# Reading a minibinder's interface with a DUF1540 protein

The surface that this binder covers on its target, a DUF1540 domain-containing protein, is made of loops, where tyrosines and leucines lie among stretches of exposed backbone. The binder is a helical miniprotein of 76 residues. All structures here are modelled, so read every effect on binding as a prediction rather than a measurement.

Target sequence: MTTSTEMPTVAECTVTGCSYNHDGCHAYAITVSGENGSADCGTFVPLNTKGGLDRVVAQVGACSRADCTYNSSLECTASGVRVGPGSGGHAANCLTYTPR

Starting binder: PSAEEALLAFAREFERTRDVRRARRRARRIARRYSGRDRRLLRSSMDQIVAAFASGGGSDEDLAQIIEDGAYFLRQ

This is the structural model for those sequences.
């Protein structure tokens, strides 16, 4: 058994247009990024086909939103995150993002 | 090089160097050379490879699957 860091899971993703989303996010991990007021899922892929790793639940691998209350040293400390359509036309956002 | 070739080369180099910080920088530089769908797919796959290794939780099988999946999407 390999020792793993405790990355939070993506508990829910409602962005149905993402190629990793088929009954939840099946990417190995997502990276959260973005600018002023938004926390974008940088892993979002809008293809007409689905893929990913069938046996995994995605985790949050990194987050560059250092202003988020859950961010500690560019790692997420939330117990789990939700990803969904963002405001202002953003395709996929971390909805758990909470600026300080 | 094609986005698929870039992904495979990135993975080979990362397995050799095992330097997470350098790999994140290289991933950004590589992705900038592509646009649209290729850039999106390539960046997503490279970031997942780095995350699996940095966490210490990714198995060799997981890494191989991330690479295969990324190449599959890029061929679509």
């Amino acid at each position: 058994m390999t020792t793993s860091t405790e990355m939070p899971t993506v508990a829910e993703c409602t962005v149905t247009g993402c190629s990793y989303n088929h009954d939840g996010c099946h990417a190995y991990a997502i990276t959260v990024s973005g600018e002023n007021g938004s926390a974008d899922c940088g892993t979002f892929v809008p293809l007409n086909t689905k893929g990913g790793l069938d046996r995994v639940v995605a985790q949050v691998g990194a987050c560059s939103r250092a202003d988020c209350t859950y961010n500690s040293s560019l790692e997420c400390t939330a117990s789990g995150v939700r990803v969904g359509p963002g405001s202002g036309g953003h395709a996929a956002n971390c909805l758990t993002y909470t600026p300080r | 090089p094609s986005a698929e070739e870039a992904l495979l080369a990135f993975a080979r180099e990362f397995e050799r160097t095992r330097d997470v910080r350098r790999a994140r920088r290289r991933a950004r530089r590589i992705a900038r050379r592509y646009s649209g769908r290729d850039r999106r797919l390539l960046r997503s796959s490279m970031d997942q490879i780095v995350a699996a290794f940095a966490s210490g939780g990714g198995s060799d099988e997981d890494l191989a699957q991330i690479i295969e999946d990324g190449a599959y999407f890029l061929r679509q």

Each variant changes the running best, which is at first the starting binder.

## Along helices 3 and 4

Q: Binder Ser55, in helix 3, rests against the target's Met7. How does S55T compare with the running best in affinity?

A: The two are predicted to match closely. Threonine still meets Met7, so its extra methyl seems to add little, and binder Gly58 loses a backbone hydrogen bond to target Tyr28. The change is not kept.

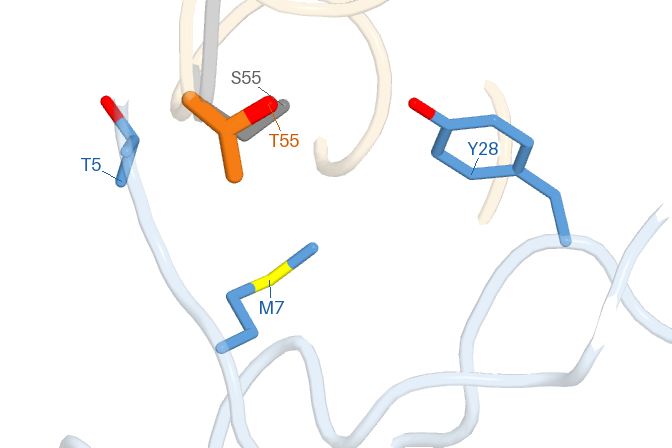
S55T near target Met7 and Tyr28, with the old side chain gray, the new one orange and target residues blue. The close-ups each come from a single predicted structure, whose polar contacts are dashed; the text goes by what most predictions agree on, which may be fewer bonds.

Q: Binder Ser44 hydrogen-bonds to the backbone of target Thr43, while Phe73, in helix 4, lies against a patch including target Ser19, Tyr20 and Leu47. Do S44L and F73E together damage binding?

A: They do; predicted binding suffers badly, and the model cannot place the binder reliably. Crowding at 44 or a charge in the ring's largely nonpolar seat could be responsible.

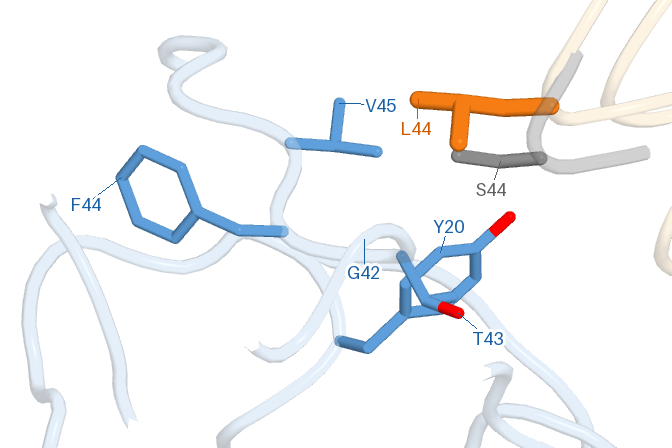
S44L beside target Gly42, Thr43 and Phe44.

Q: Binder Asp69, in helix 4, hydrogen-bonds to the backbone of target Gly52. Could D69E weaken the interaction?

A: That is unlikely; predicted binding stays similar. Glutamate keeps the charge and the bond and also touches target Gly51, suggesting that extra length is tolerated. Asp69 stays.

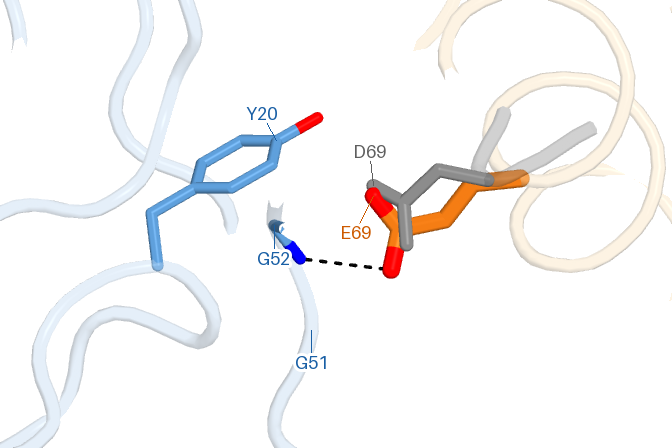
D69E beside target Gly51 and Gly52.

Q: Binder Arg40, in helix 3, hydrogen-bonds to the backbone of target Gly42 and Phe44, and Gly56, in a loop, grazes target Ser4. Would R40M with G56Y be a gain or a loss?

A: Neither, by prediction. Methionine gives up the bonds but leans on target Pro46, which may compensate, and the tyrosine finds no lasting partner. Neither change is kept.

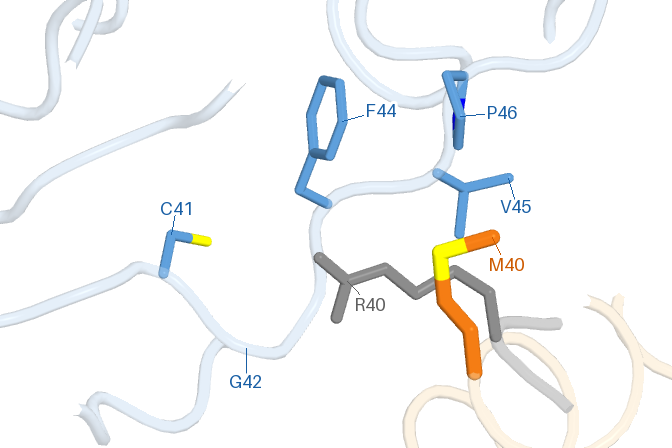
R40M near target Gly42, Phe44 and Pro46.

Q: Binder Asp47, in helix 3, only brushes target Thr31. Would D47I bind any differently from the running best?

A: Yes, it is predicted to bind more strongly. Isoleucine settles against target Thr31, Gly61 and Ala62, and binder Ser44 gains a hydrogen bond to target Thr43, though some contacts elsewhere lapse. A nonpolar side chain probably suits these small, uncharged residues better than a carboxylate, which is costly to strip of water. D47I is carried forward.

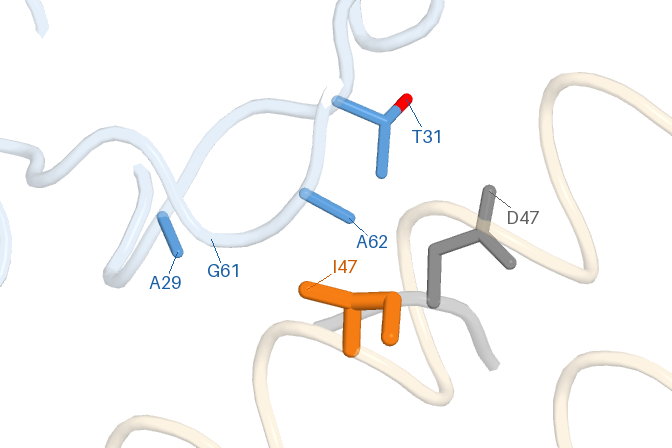
D47I facing target Thr31, Gly61 and Ala62.

## Around the target's Tyr28, Gly42 and Gly52

Q: Binder Arg24, in helix 2, hydrogen-bonds to the backbone of target Gly61. Binder Ala52 and Asp62 both touch target Tyr28, and Asp62 also meets target Leu53. How does a variant with R24E, A52V and D62E compare?

A: Its predicted affinity falls far short, with no dependable bound arrangement. Reversed charge at 24 or added bulk around Tyr28 could explain this, but the changes cannot be separated.

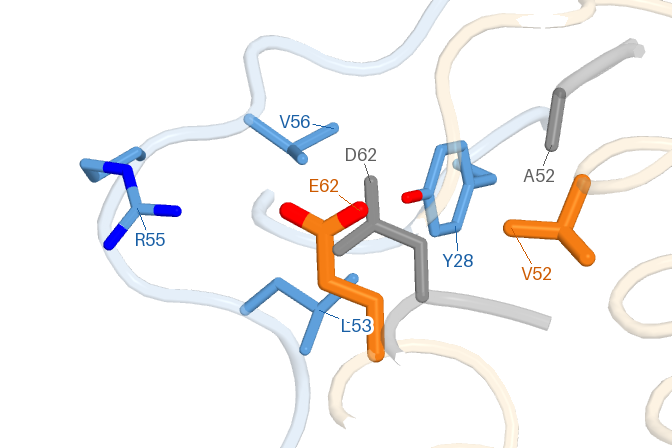
D62E and A52V near target Tyr28 and Leu53.

Q: Binder Asp69 still bonds to the backbone of target Gly52. Does D69Q damage binding?

A: It does; predicted binding suffers. Glutamine keeps that bond and touches target Gly51, but binder Ile47 slips from target Thr31 and Gly61, and binder Ser44 loses its bond to Thr43. Since the similarly sized glutamate was tolerated, negative charge may matter here, perhaps because the target's loop carries Lys50 and Arg55.

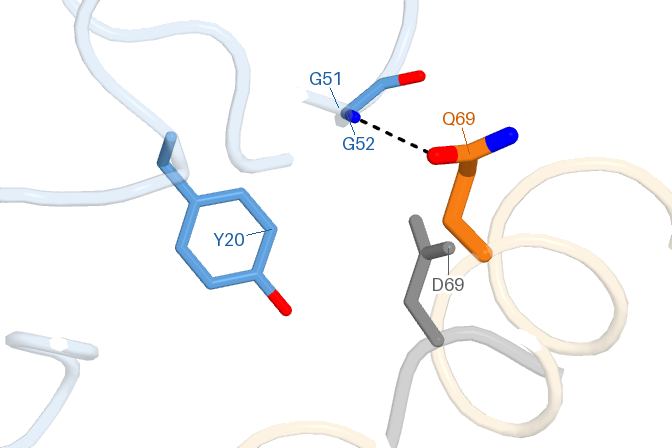
D69Q beside target Gly51 and Gly52.

Q: Binder Arg40 reaches the backbone of target Gly42 and Phe44. Could R40V weaken the interaction?

A: Yes, a large weakening is predicted. Valine hardly reaches Gly42, and binder Tyr72 loses a hydrogen bond to target Thr49. Methionine was tolerated in an earlier paired change, so length may count for more than charge. Valine also sits less comfortably in helices.

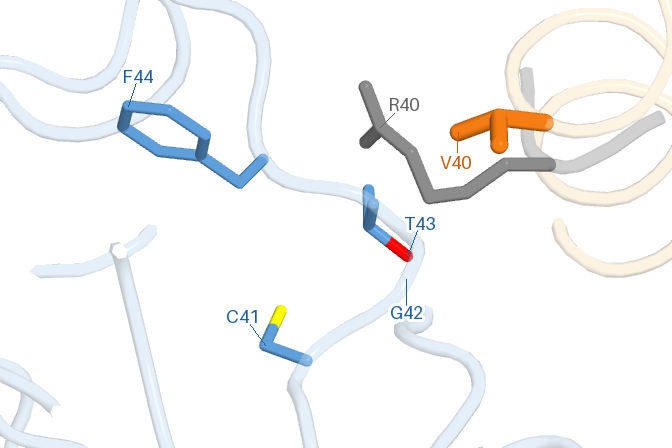
R40V near target Gly42 and Phe44.

Q: Binder Gln48, in helix 3, hydrogen-bonds to target Tyr20 and the Tyr28 backbone. Binder Asp69 bonds to target Gly52, and Phe73 covers target Ser19, Tyr20, Val45 and Leu47. Would Q48W, D69R and F73S together be a gain or a loss?

A: A heavy predicted loss, with no trustworthy placement of the binder. The variant adds bulk, reverses a charge and removes an aromatic contact, any of which might suffice.

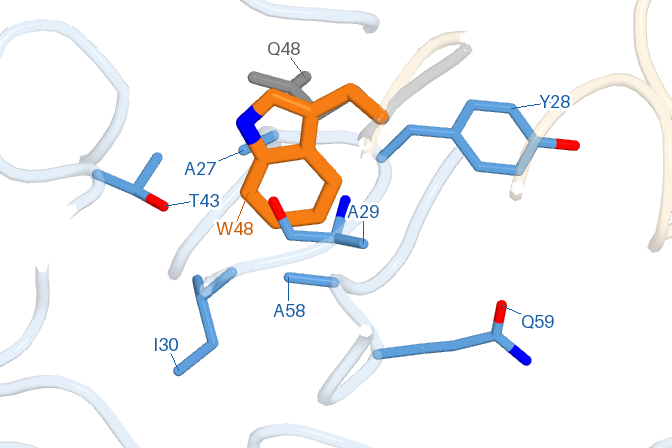
Q48W near target Ala27, Tyr28 and Ala29, with the variant overlaid on the earlier design's pose.

Q: Binder Ile47 sits on target Thr31, Gly61 and Ala62, and Ala52 on target Tyr28. Would I47Y with A52L bind any differently?

A: Yes, more weakly in the model. The tyrosine keeps only Thr31. The leucine still touches target Tyr28, but binder Gln48 loses its close fit against Tyr28 and Ala29. One or both larger side chains may hold the helix away.

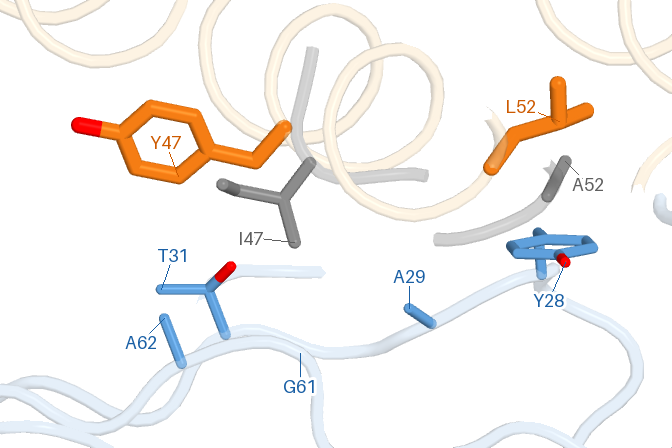
I47Y and A52L near target Tyr28, Thr31, Gly61 and Ala62.

Q: Binder Ser44 hydrogen-bonds to target Thr43, and Ala52 touches target Tyr28. How does S44D with A52G compare with the running best?

A: It falls far short in predicted affinity. Aspartate touches Thr43 without the bond, and glycine all but loses Tyr28. A partly buried charge, the missing methyl or a more flexible helix could each contribute.

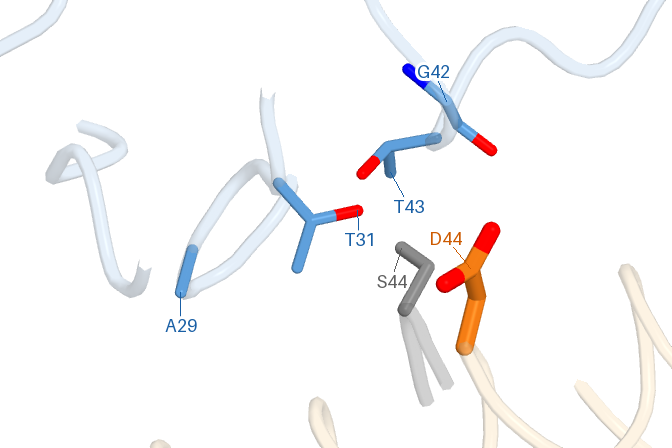
S44D beside target Gly42 and Thr43.

Q: Binder Gln48 lies along target Ala27, Tyr28 and Ala29, bonding to Tyr20 and the Tyr28 backbone. Does Q48W alone damage binding?

A: It does, severely by prediction, and no convincing complex emerges. The large ring probably neither fits nor replaces glutamine's bonds. This change could account for the earlier Q48W, D69R and F73S result, though that does not clear its companions.

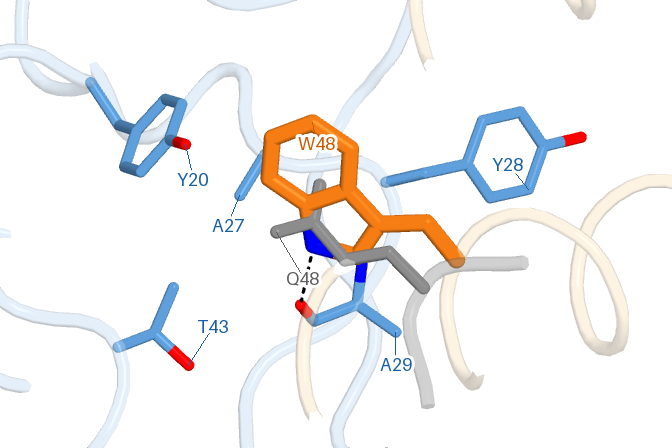
Q48W near target Tyr20, Ala27, Tyr28 and Ala29.

## Helices 2 and 3

Q: Binder Arg24 bonds to the backbone of target Gly61, while Asp38, in helix 3, has no regular target partner. Could R24Q with D38R weaken the interaction?

A: That is unlikely; the pair is predicted to strengthen it. Neither new residue holds a steady contact with the target, so the contacts do not explain the gain. Both changes are carried forward.

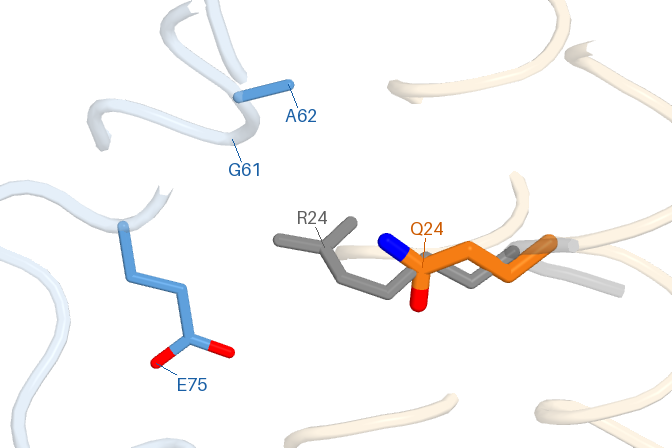
R24Q near target Gly61, Ala62 and Glu75.

Q: Binder Gln24 and Arg28, in helix 2, make no lasting target contact, and Gln48 bonds to target Tyr20 and the Tyr28 backbone. Would Q24R, R28F and Q48E together be a gain or a loss?

A: A predicted gain. The restored Arg24 bonds to the target's Gly61 backbone and forms a salt bridge with Glu75. Phe28 lies on target Ala62, Ser64 and Leu74. Glu48 keeps the Tyr28 backbone bond but loses Tyr20. Helix 2 plausibly helps by covering nonpolar surface beside a charge pair, though no change is isolated. All three are carried forward.

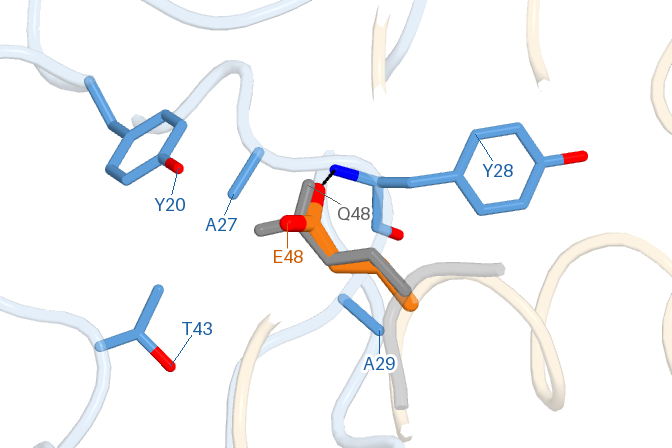
Q48E near target Tyr20, Tyr28 and Ala29.

Q: Binder Ser44 bonds to target Gly42 and Thr43, and Glu48 to the target's Tyr28 backbone. Would S44A with E48Q bind any differently?

A: No, predicted binding is essentially the same. Alanine touches Thr43 without hydrogen bonds, while glutamine regains target Tyr20. The effects may cancel, or small size may be what matters at 44. The running best stands.

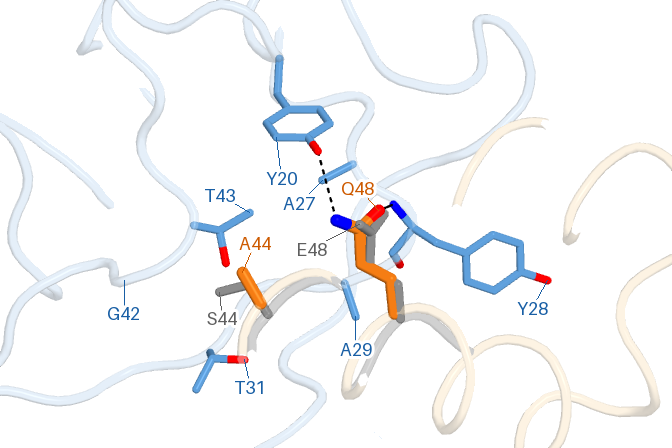
E48Q and S44A near target Tyr20, Tyr28 and Thr43.

Q: Binder Ile49, in helix 3, has no consistent contact with the target. How does I49L compare?

A: It closely matches the running best in predicted affinity. Leucine also stays clear of the target, which probably explains the indifference. Ile49 remains.

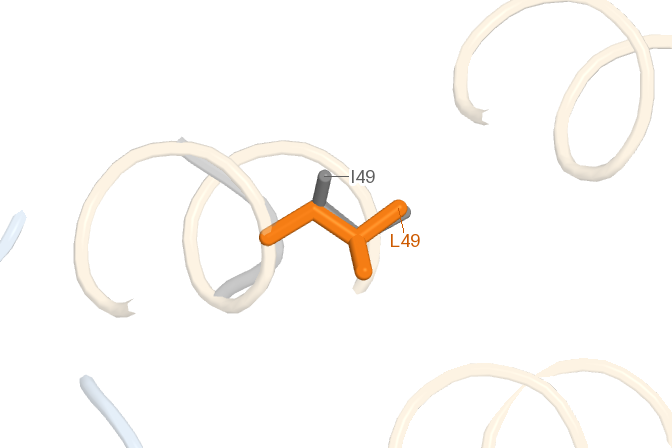
I49L, with no target residue close enough to draw.

Q: Binder Phe28 covers target Ala62, Ser64 and Leu74, and Arg37, in helix 3, skims target Leu47. Do F28W and R37M damage binding?

A: They do; predicted binding suffers greatly. Tryptophan keeps Ser64 but trades Ala62 and Leu74 for target Thr31, and binder Arg24 also loses its hold on Ala62 and Leu74. Methionine meets target Pro46. The bigger ring may unseat helix 2, although R37M could share the blame.

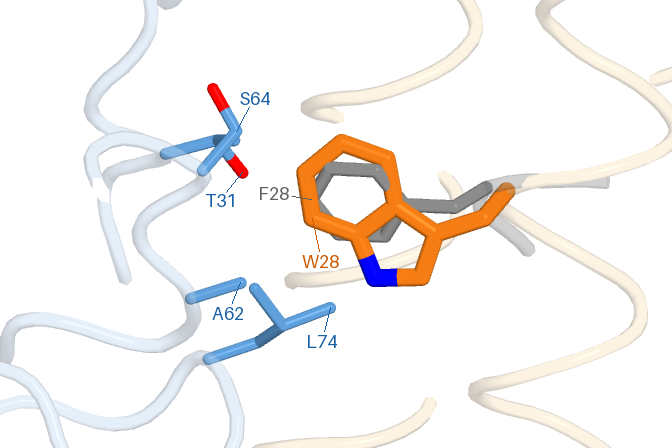
F28W near target Thr31, Ala62, Ser64 and Leu74.

## The whole interface

The overall best is the variant made with Q24R, R28F and Q48E. It differs from the start by R28F, D38R, D47I and Q48E, and is predicted to bind far better, with a confidently modelled interface.

Final binder: PSAEEALLAFAREFERTRDVRRARRRAFRIARRYSGRRRRLLRSSMIEIVAAFASGGGSDEDLAQIIEDGAYFLRQ

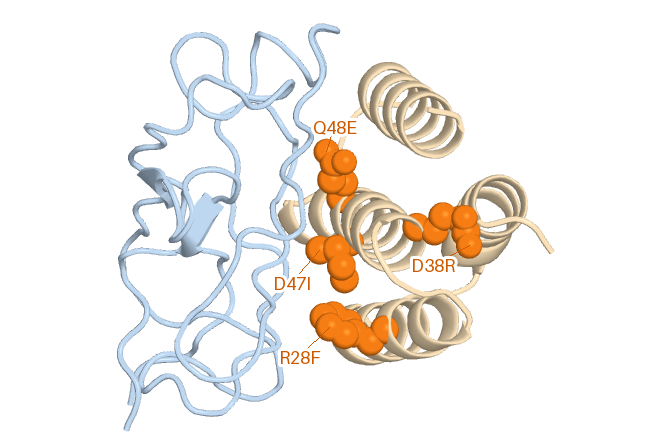
The final complex, with the target pale blue, the binder pale orange and side chains that differ from the start as orange spheres.

The predictions favor a binder that lays fitted nonpolar side chains on these loops and hydrogen-bonds to their backbone. The clearest gain is isoleucine at binder position 47, against target Gly61 and Ala62. Beside it, the predictions favor Phe28 on target Leu74 and Arg24 paired with target Glu75, although these arrived together.

Binder position 48 suits glutamate or glutamine, bonded to the target's Tyr28 backbone, and 69 suits an acidic residue facing target Gly52. Position 40 appears to need a long side chain and 44 a small, uncharged one. Binder Ala52 on target Tyr28 and Phe73 on the Tyr20 patch seem worth keeping, though they were only ever changed in combination.

The predictions argue directly against tryptophan at 48, valine at 40 and glutamine at 69. More tentatively, they discourage larger rings at 28 and 47, leucine or aspartate at 44, resizing Ala52 and replacing Phe73 with a polar residue.